# Minibinder design against endoribonuclease YbeY

The target is endoribonuclease YbeY from an Acidobacteriota bacterium.

Target sequence: MINVEVTGPAVPRFPRREIGDFVRAVLQWSGGRSRPPVSRKRSAAEAAAAPQVDEVSIAFVDDASMRSLNKKFRGKNKTTDVLTFPGEAPFLGDIVISLDQARRQARDERHSLATEVRYLILHGILHALGFDHETDDGEMNALEMKMRAKVGLR

Starting minibinder: MLTIDISSEREGDREIGVAIIRNEDGDVVGVLRFDLDNLRFVTREFSDPELRRDFNDPSVLVLIIRRFARRFVANGRSIRIEARR

Here is the predicted structure of the unmutated complex.
């Protein structure tokens, strides 16, 4: 079972157990979709196996904390909705979400905060699996839309 | 914009985690040393006192550094902390 560590303030109507279940569902569906590993031949049985993930961290923060992280790591002195700090297998990494920004986006998109947080977690997981919409040909966006449907998001 | 590289050093009979913080020009602007057994800071040295405050306990950045150290550096590997949006 993948250990999902959740820190920060509670998300209304999205308890930590359900956050963990959602993360595991996304990772189960995404199995075998990570970026190719370093060049090494594998057996057919091993090639069918999902990437080994044993831990991921989800942290909810405010805009001030997110602005500080965004400035330090991306050079942007402003908040954002999600930042992902990818690890290496079996540790997926850290996904940091601003609840302040998520609340604004949920209002703008006319859906619940819990739904918005699900979107942001999904996005962060794809980055941690090695997808990068800044350097791809739309692959991450296409996969993200497919996975939304698979995990019950629109 | 900063980069943070974490590795280990031998200090007497113990392993010490070392996070080296560099600015965009590659200058070292901070060094964090921490005990790899309990992940507590041993020293925190920064060229800028304002930057030191951003690495105070507790903060989400310090938690990220400690988790990466536990997962990689305790096993003798080095790792760079990077962000994606």
């Amino acid at each position: 079972m993948i250990n999902v560590e959740v820190t920060g303030p509670a998300v209304p109507r999205f308890p930590r157990r359900e956050i963990g279940d959602f993360v595991r569902a996304v990772l189960q569906w995404s199995g075998g979709r990570s970026r190719p590993p370093v060049s090494r031949k594998r057996s057919a049985a091993e090639a069918a196996a999902a990437p080994q993930v044993d831990e991921v961290s989800i942290a909810f923060v405010d805009d001030a904390s997110m602005r500080s992280l965004n400035k330090k790591f991306r050079g942007k002195n402003k908040t954002t909705d999600v930042l992902t700090f990818p690890g290496e297998a079996p540790f997926l990494g850290d996904i940091v979400i601003s609840l302040d920004q998520a609340r604004r986006q949920a209002r703008d998109e006319r859906h619940s905060l819990a739904t918005e947080v699900r979107y942001l977690i999904l996005h962060g997981i794809l980055h941690a699996l090695g997808f990068d919409h800044e350097t791809d040909d739309g692959e991450m966006n296409a996969l993200e839309m497919k996975m939304r449907a698979k995990v019950g998001l629109r | 914009m900063l980069t943070i590289d974490i590795s280990s050093e031998r200090e007497g009979d113990r392993e010490i985690g070392v996070a080296i913080i560099r600015n965009e020009d590659g200058d070292v602007v901070g060094v964090l040393r921490f005990d790899l057994d309990n992940l507590r800071f041993v020293t925190r040295e920064f060229s800028d006192p304002e930057l030191r405050r951003d690495f105070n306990d507790p903060s989400v950045l310090v938690l990220i550094i400690r988790r990466f150290a536990r997962r990689f550096v305790a096993n003798g590997r080095s790792i760079r902390i990077e962000a994606r949006r």

Nothing here is measured experimentally; all structures and binding effects are computational predictions.

## Round 1: R67G and A83S

Substituting R67G and A83S in the starting binder, our first template, is predicted to be severely damaging. No reliable binding mode emerges. In the template, R67 reaches from the second helix to form salt bridges with the target's E5 and D94 and a hydrogen bond with S57. The binder's A83 lies in a loop against target F73 and F85. Glycine removes the charged side chain and may loosen the helix, while serine brings a hydroxyl to an aromatic surface. Either could be responsible.

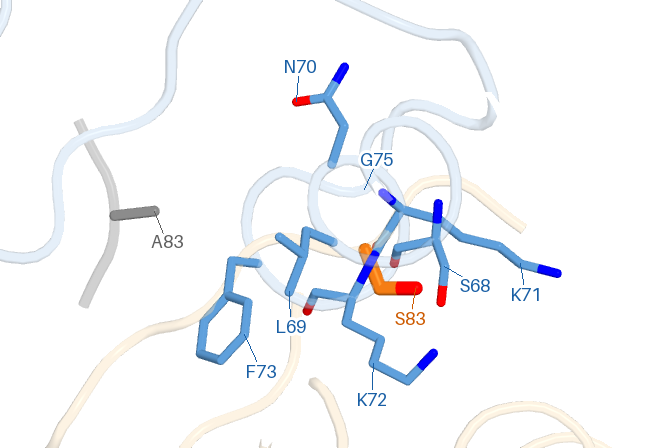
A83S overlaid on the earlier pose near target K72 and F73, with the old side chain gray, the new one orange and target residues blue. Dashes in these pictures mark polar contacts in a single prediction; the text follows the consensus of the predictions, so the two can differ.

## Round 2: R67M

R67M alone gives a much poorer predicted binder. Methionine rests against the target's F85 and D94 but cannot replace the salt bridges or the hydrogen bond. The binder shifts, and its I4 and V60 leave target F73 and V61, respectively. The arginine's polar network probably helps fix the helix in place.

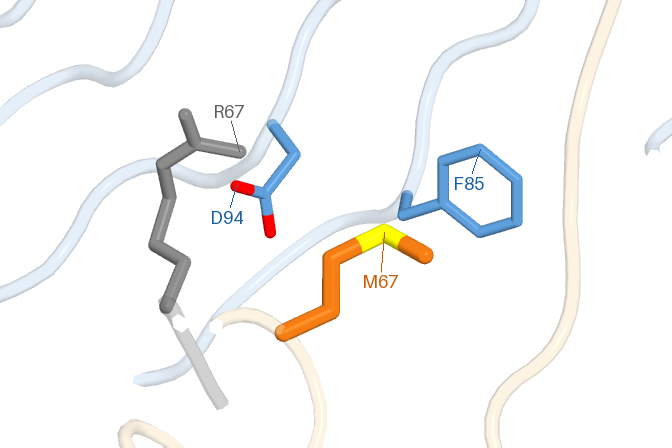
R67M beside target F85 and D94, with the old binder overlaid on the new pose.

## Round 3: I81L and R84V

Together, I81L and R84V are expected to help, and this variant becomes the template. Both lie in the binder's C-terminal loop. L81 covers target F73 and F85 as isoleucine did, and V84 keeps the backbone hydrogen bond to target T84 and the contacts with P86 and H127. Leucine may fit the aromatic rings better, or valine may favor an extended backbone, but the nearly unchanged contacts neither explain the gain nor assign it to one substitution.

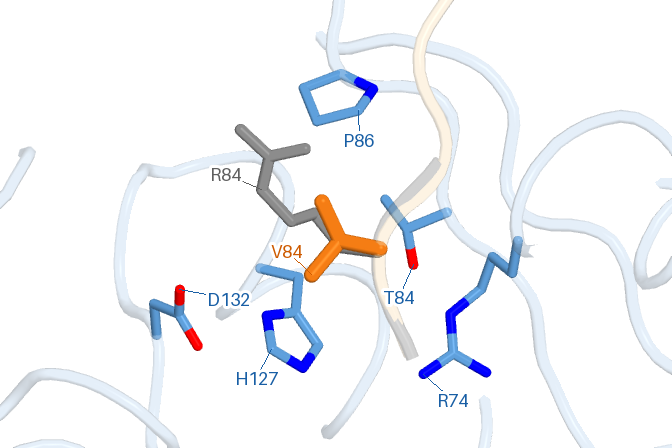
R84V near target T84, P86 and H127.

## Round 4: V60D and R71H

The V60D and R71H pair is predicted to be tolerated, with no clear gain, so the template stays. On the binder's second helix, D60 gives up valine's contact with target L69, stays against V61 and hydrogen-bonds to S65. H71 trades arginine's salt bridges with target D54 and E55 for a hydrogen bond to E55, while still touching F91. The new hydrogen bonds may offset what is lost.

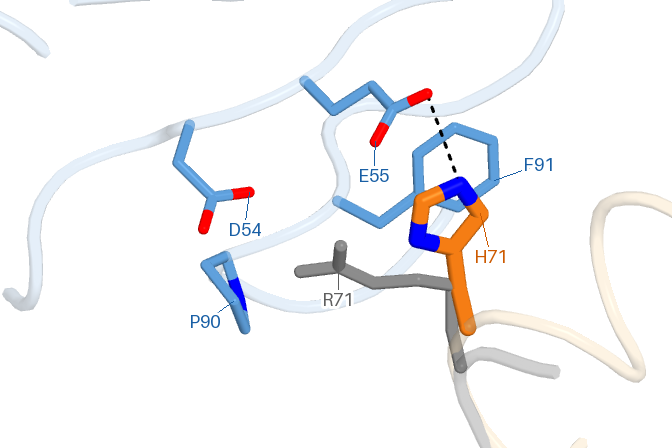
R71H near target D54, E55 and F91.

## Round 5: R67M and R85A

Combining R67M with R85A is expected to hurt badly. M67 again lacks the arginine's polar network, and the binder shifts. At the C-terminus, A85 retains contact with target R74 and a backbone hydrogen bond to H127, but loses the salt bridge to D81 and the hydrogen bond to T80. Since R67M is already so costly alone, we learn little about R85A.

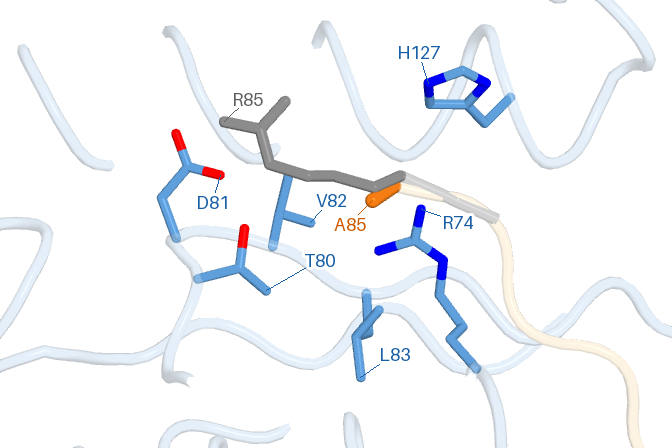
R85A near target R74, T80, D81 and H127.

## Round 6: V60D and R70S

With V60D and R70S, the binder underperforms heavily in silico. D60 now turns from the target's V61 and L69 toward S68 and K72, making a hydrogen bond and a salt bridge. One face of the binder's helix also loses a charge pair, as S70 is too short and neutral to replace arginine's salt bridge with target E55. V60D was accommodated in round 4, so suspicion falls on R70S, although the aspartate's different placement may contribute.

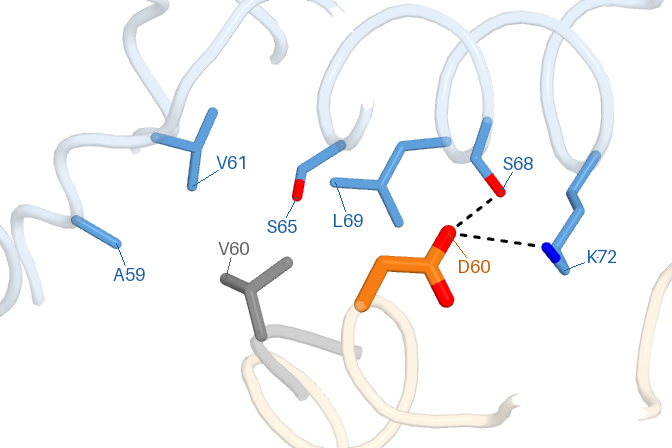
V60D among target V61, S68, L69 and K72.

## Round 7: L61F and R85A

L61F with R85A is predicted to be very harmful. The binder's L61 sits against target L69, K72 and F73; phenylalanine keeps these neighbors and adds S68, while the binder's L81 loses touch with target F85. A85 again forfeits the links to target T80 and D81. The larger ring may crowd the site, or the terminal arginine may be a needed anchor, and this pair cannot distinguish the two.

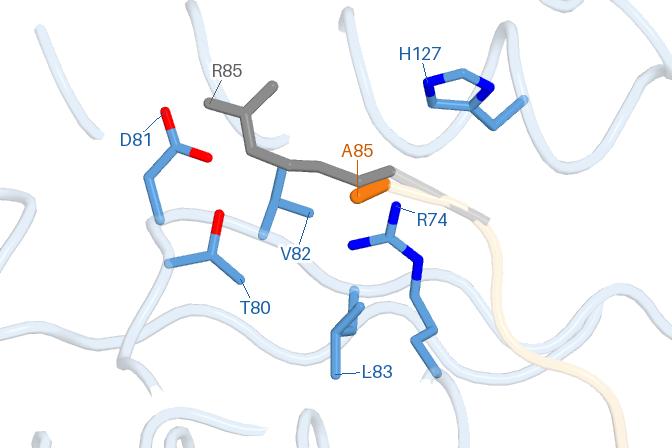
R85A beside target T80, D81 and H127.

## Round 8: V73A

V73A outperforms the template in silico and takes its place. Neither valine nor alanine at this position in the binder's second helix makes lasting contact with the target, so the contacts offer no explanation. Alanine favors helices more than β-branched valine does, and may steady the segment carrying the binder's R70, R71 and F72.

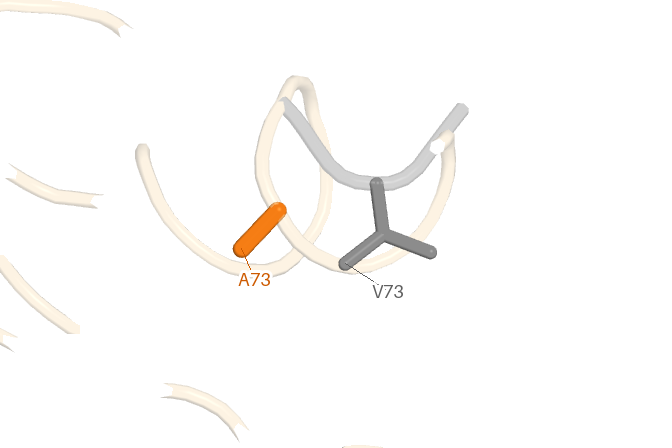
V73A, with no target residue close enough to be drawn.

## Round 9: R70K

The conservative substitution R70K is predicted to be harmful. Lysine keeps the positive charge, yet the salt bridge to target E55 disappears and nothing steady replaces it. Arginine's longer reach and broad guanidinium group seem to matter, which also fits the serine result in round 6.

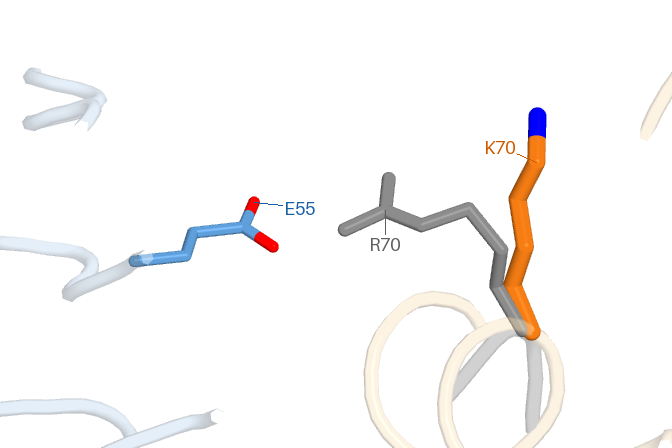
R70K near target E55.

## Round 10: L2Y and A83S

The variant carrying L2Y and A83S is a far poorer predicted binder, and it finds no dependable position on the target. L2, in the binder's first strand, normally lies against target K72 and shares a backbone hydrogen bond with it. Tyrosine may be too bulky there, or S83 too polar for target F73 and F85. Both variants containing A83S lose a well-defined pose, but each has a second substitution.

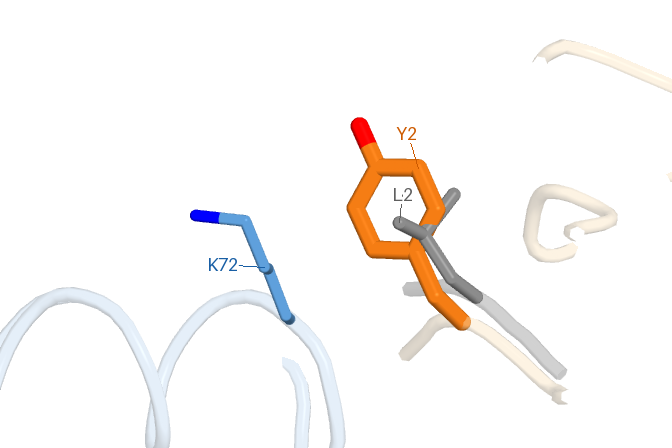
L2Y beside target K72, with the variant overlaid on the earlier pose.

## Round 11: R70K and V84E

Pairing R70K with V84E is expected to hurt. K70 again fails to hold target E55. The binder's E84 preserves the backbone hydrogen bond to target T84 and adds a hydrogen bond to H127, but loses contact with P86. R70K alone could account for the decline, and the glutamate does not rescue it.

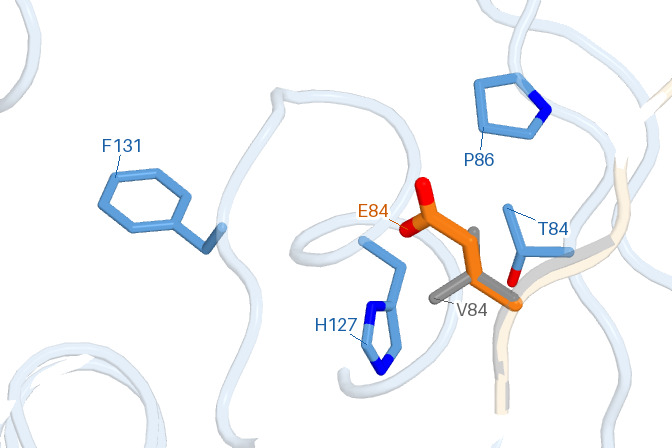
V84E near target T84, P86 and H127.

## Round 12: R71E

The charge reversal R71E is predicted to be highly damaging. The model no longer settles on a convincing complex. Where arginine paired with the target's D54 and E55 and leaned on F91, glutamate would face acidic neighbors. Histidine was accommodated here in round 4, alongside V60D, so repulsion is a likelier cause than the loss of arginine itself.

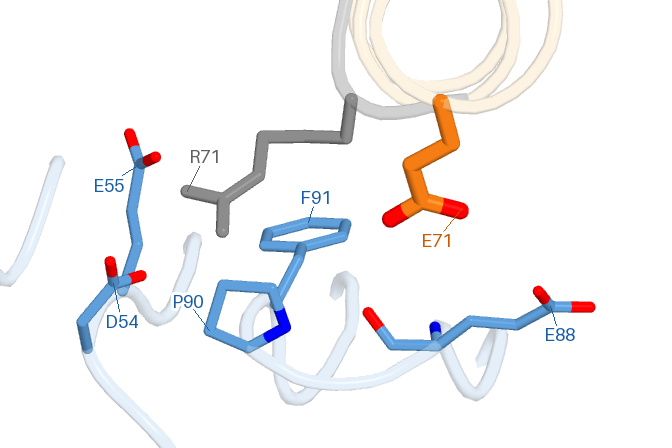
R71E near target D54, E55, E88 and F91.

## Round 13: L51N

L51N underperforms by a wide margin in silico. The leucine, in the binder's first helix, only grazes target K72, and asparagine makes no persistent contact. So small a change at the interface does not explain the result. Perhaps leucine supports the binder's own fold, which a polar residue with low helix propensity would weaken.

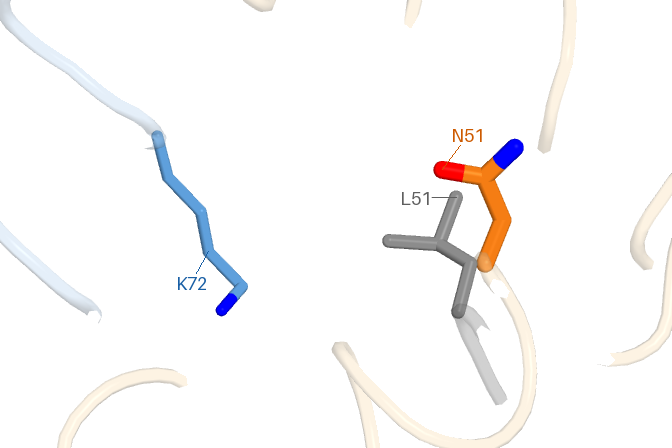
L51N near target K72.

## Round 14: M1E and L81D

M1E and L81D together are expected to hurt severely. The binder's placement becomes uncertain. In the template, M1 lies along target F73, R74 and G75, and L81 covers F73 and F85. Both substitutions put a carboxylate where a nonpolar side chain met an aromatic ring, probably at a high cost in desolvation, though their shares cannot be separated.

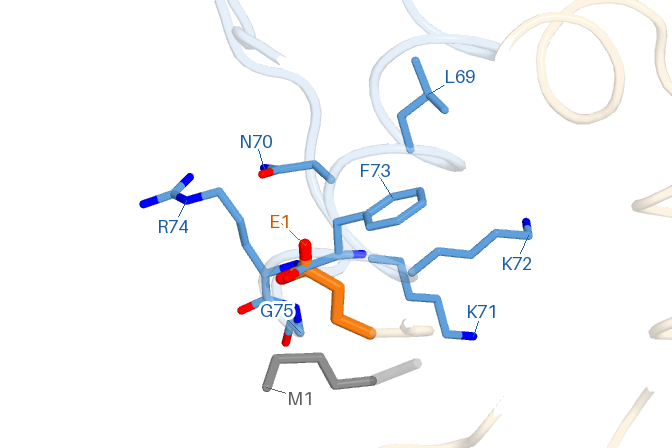
M1E near target F73, R74 and G75, with the variant overlaid on the earlier pose.

## Round 15: M1S

On its own, M1S yields a much poorer predicted binder. Serine touches target R74 but lets go of F73 and G75. The pose shifts, and target K72 loses both its side-chain contact with the binder's L2 and its salt bridge with the binder's D54. Methionine's long nonpolar side chain appears to pin down this end of the interface.

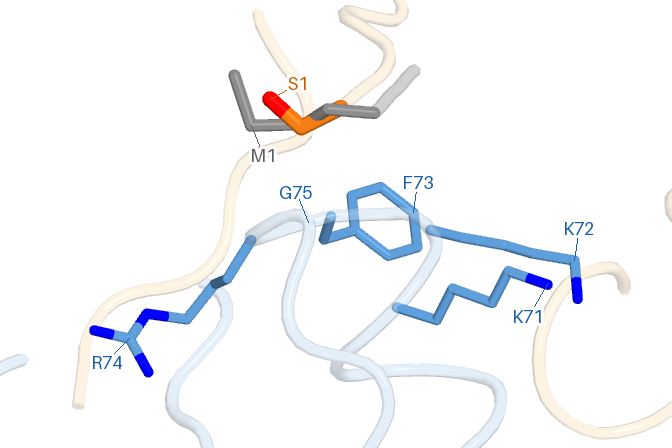
M1S beside target K72, F73, R74 and G75.

## Round 16: I4M and V84I

A large penalty is predicted for I4M with V84I, making the pair very harmful. No trustworthy pose remains to inspect. The binder's I4 extends from the first strand onto target F73, while V84 meets target T84, P86 and H127. Flexible methionine may support the strand less well than β-branched isoleucine. Position 84 kept its backbone hydrogen bond with arginine and glutamate, which makes I4M the likelier cause, but neither substitution is tested alone.

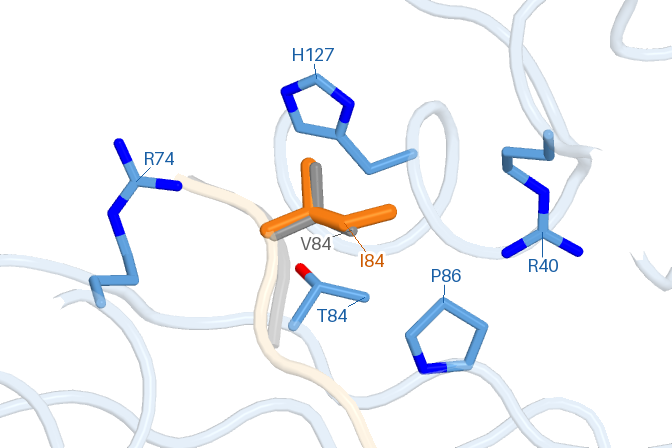
V84I near target T84, P86 and H127.

## Round 17: M1D

M1D is predicted to be strongly damaging. The binder has no well-defined pose, even though nearby target R74 might seem a good partner for aspartate. As with serine and glutamate, the likely problem is losing methionine's nonpolar contact along target F73 and G75.

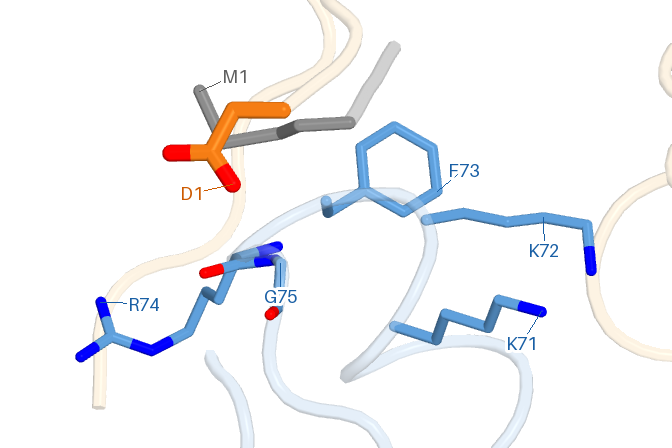
M1D near target F73, R74 and G75.

## The final design

The best design is the round 8 template, which carries V73A, I81L and R84V and is a much better predicted binder than the starting sequence. Its interface is modelled with confidence.

Final sequence: MLTIDISSEREGDREIGVAIIRNEDGDVVGVLRFDLDNLRFVTREFSDPELRRDFNDPSVLVLIIRRFARRFAANGRSIRLEAVR

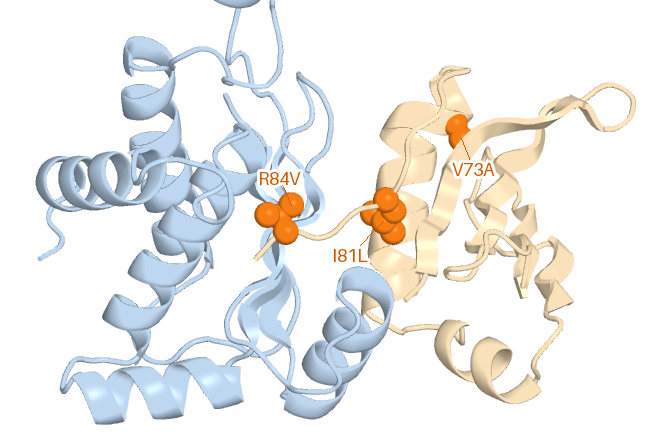
The final complex, with the target pale blue, the binder pale orange and side chains that differ from the start as orange spheres.

## What this target wants

The predictions favor nonpolar cover for the target's F73 and F85, supplied by binder M1, I4, L61, I64, F68, L81 and A83. The evidence is firmest for methionine at position 1, as the others are changed only in pairs or not at all. The binder's F68 and F72, both untested, rest on the target's loop around G87 and F91.

Along the second helix, the predictions favor arginine at binder position 67 for target E5, S57 and D94, and at 70 for target E55. Position 71, facing target D54 and E55, suits arginine and may accept histidine, but should not be acidic.

At its ends, the binder makes backbone hydrogen bonds from L2 to target K72 and from V84 to target T84, while R85 pairs with target D81. The favored design combines leucine at 81 with valine at 84. Away from the main contacts, alanine is preferred over valine at binder position 73, and leucine over asparagine at 51.

The changes to avoid are short polar or acidic residues at binder position 1, loss of the arginine at 67, and even a lysine at 70. Variants with serine at 83, aspartate at 81 or alanine at 85 also fare badly in the predictions, though always alongside another substitution.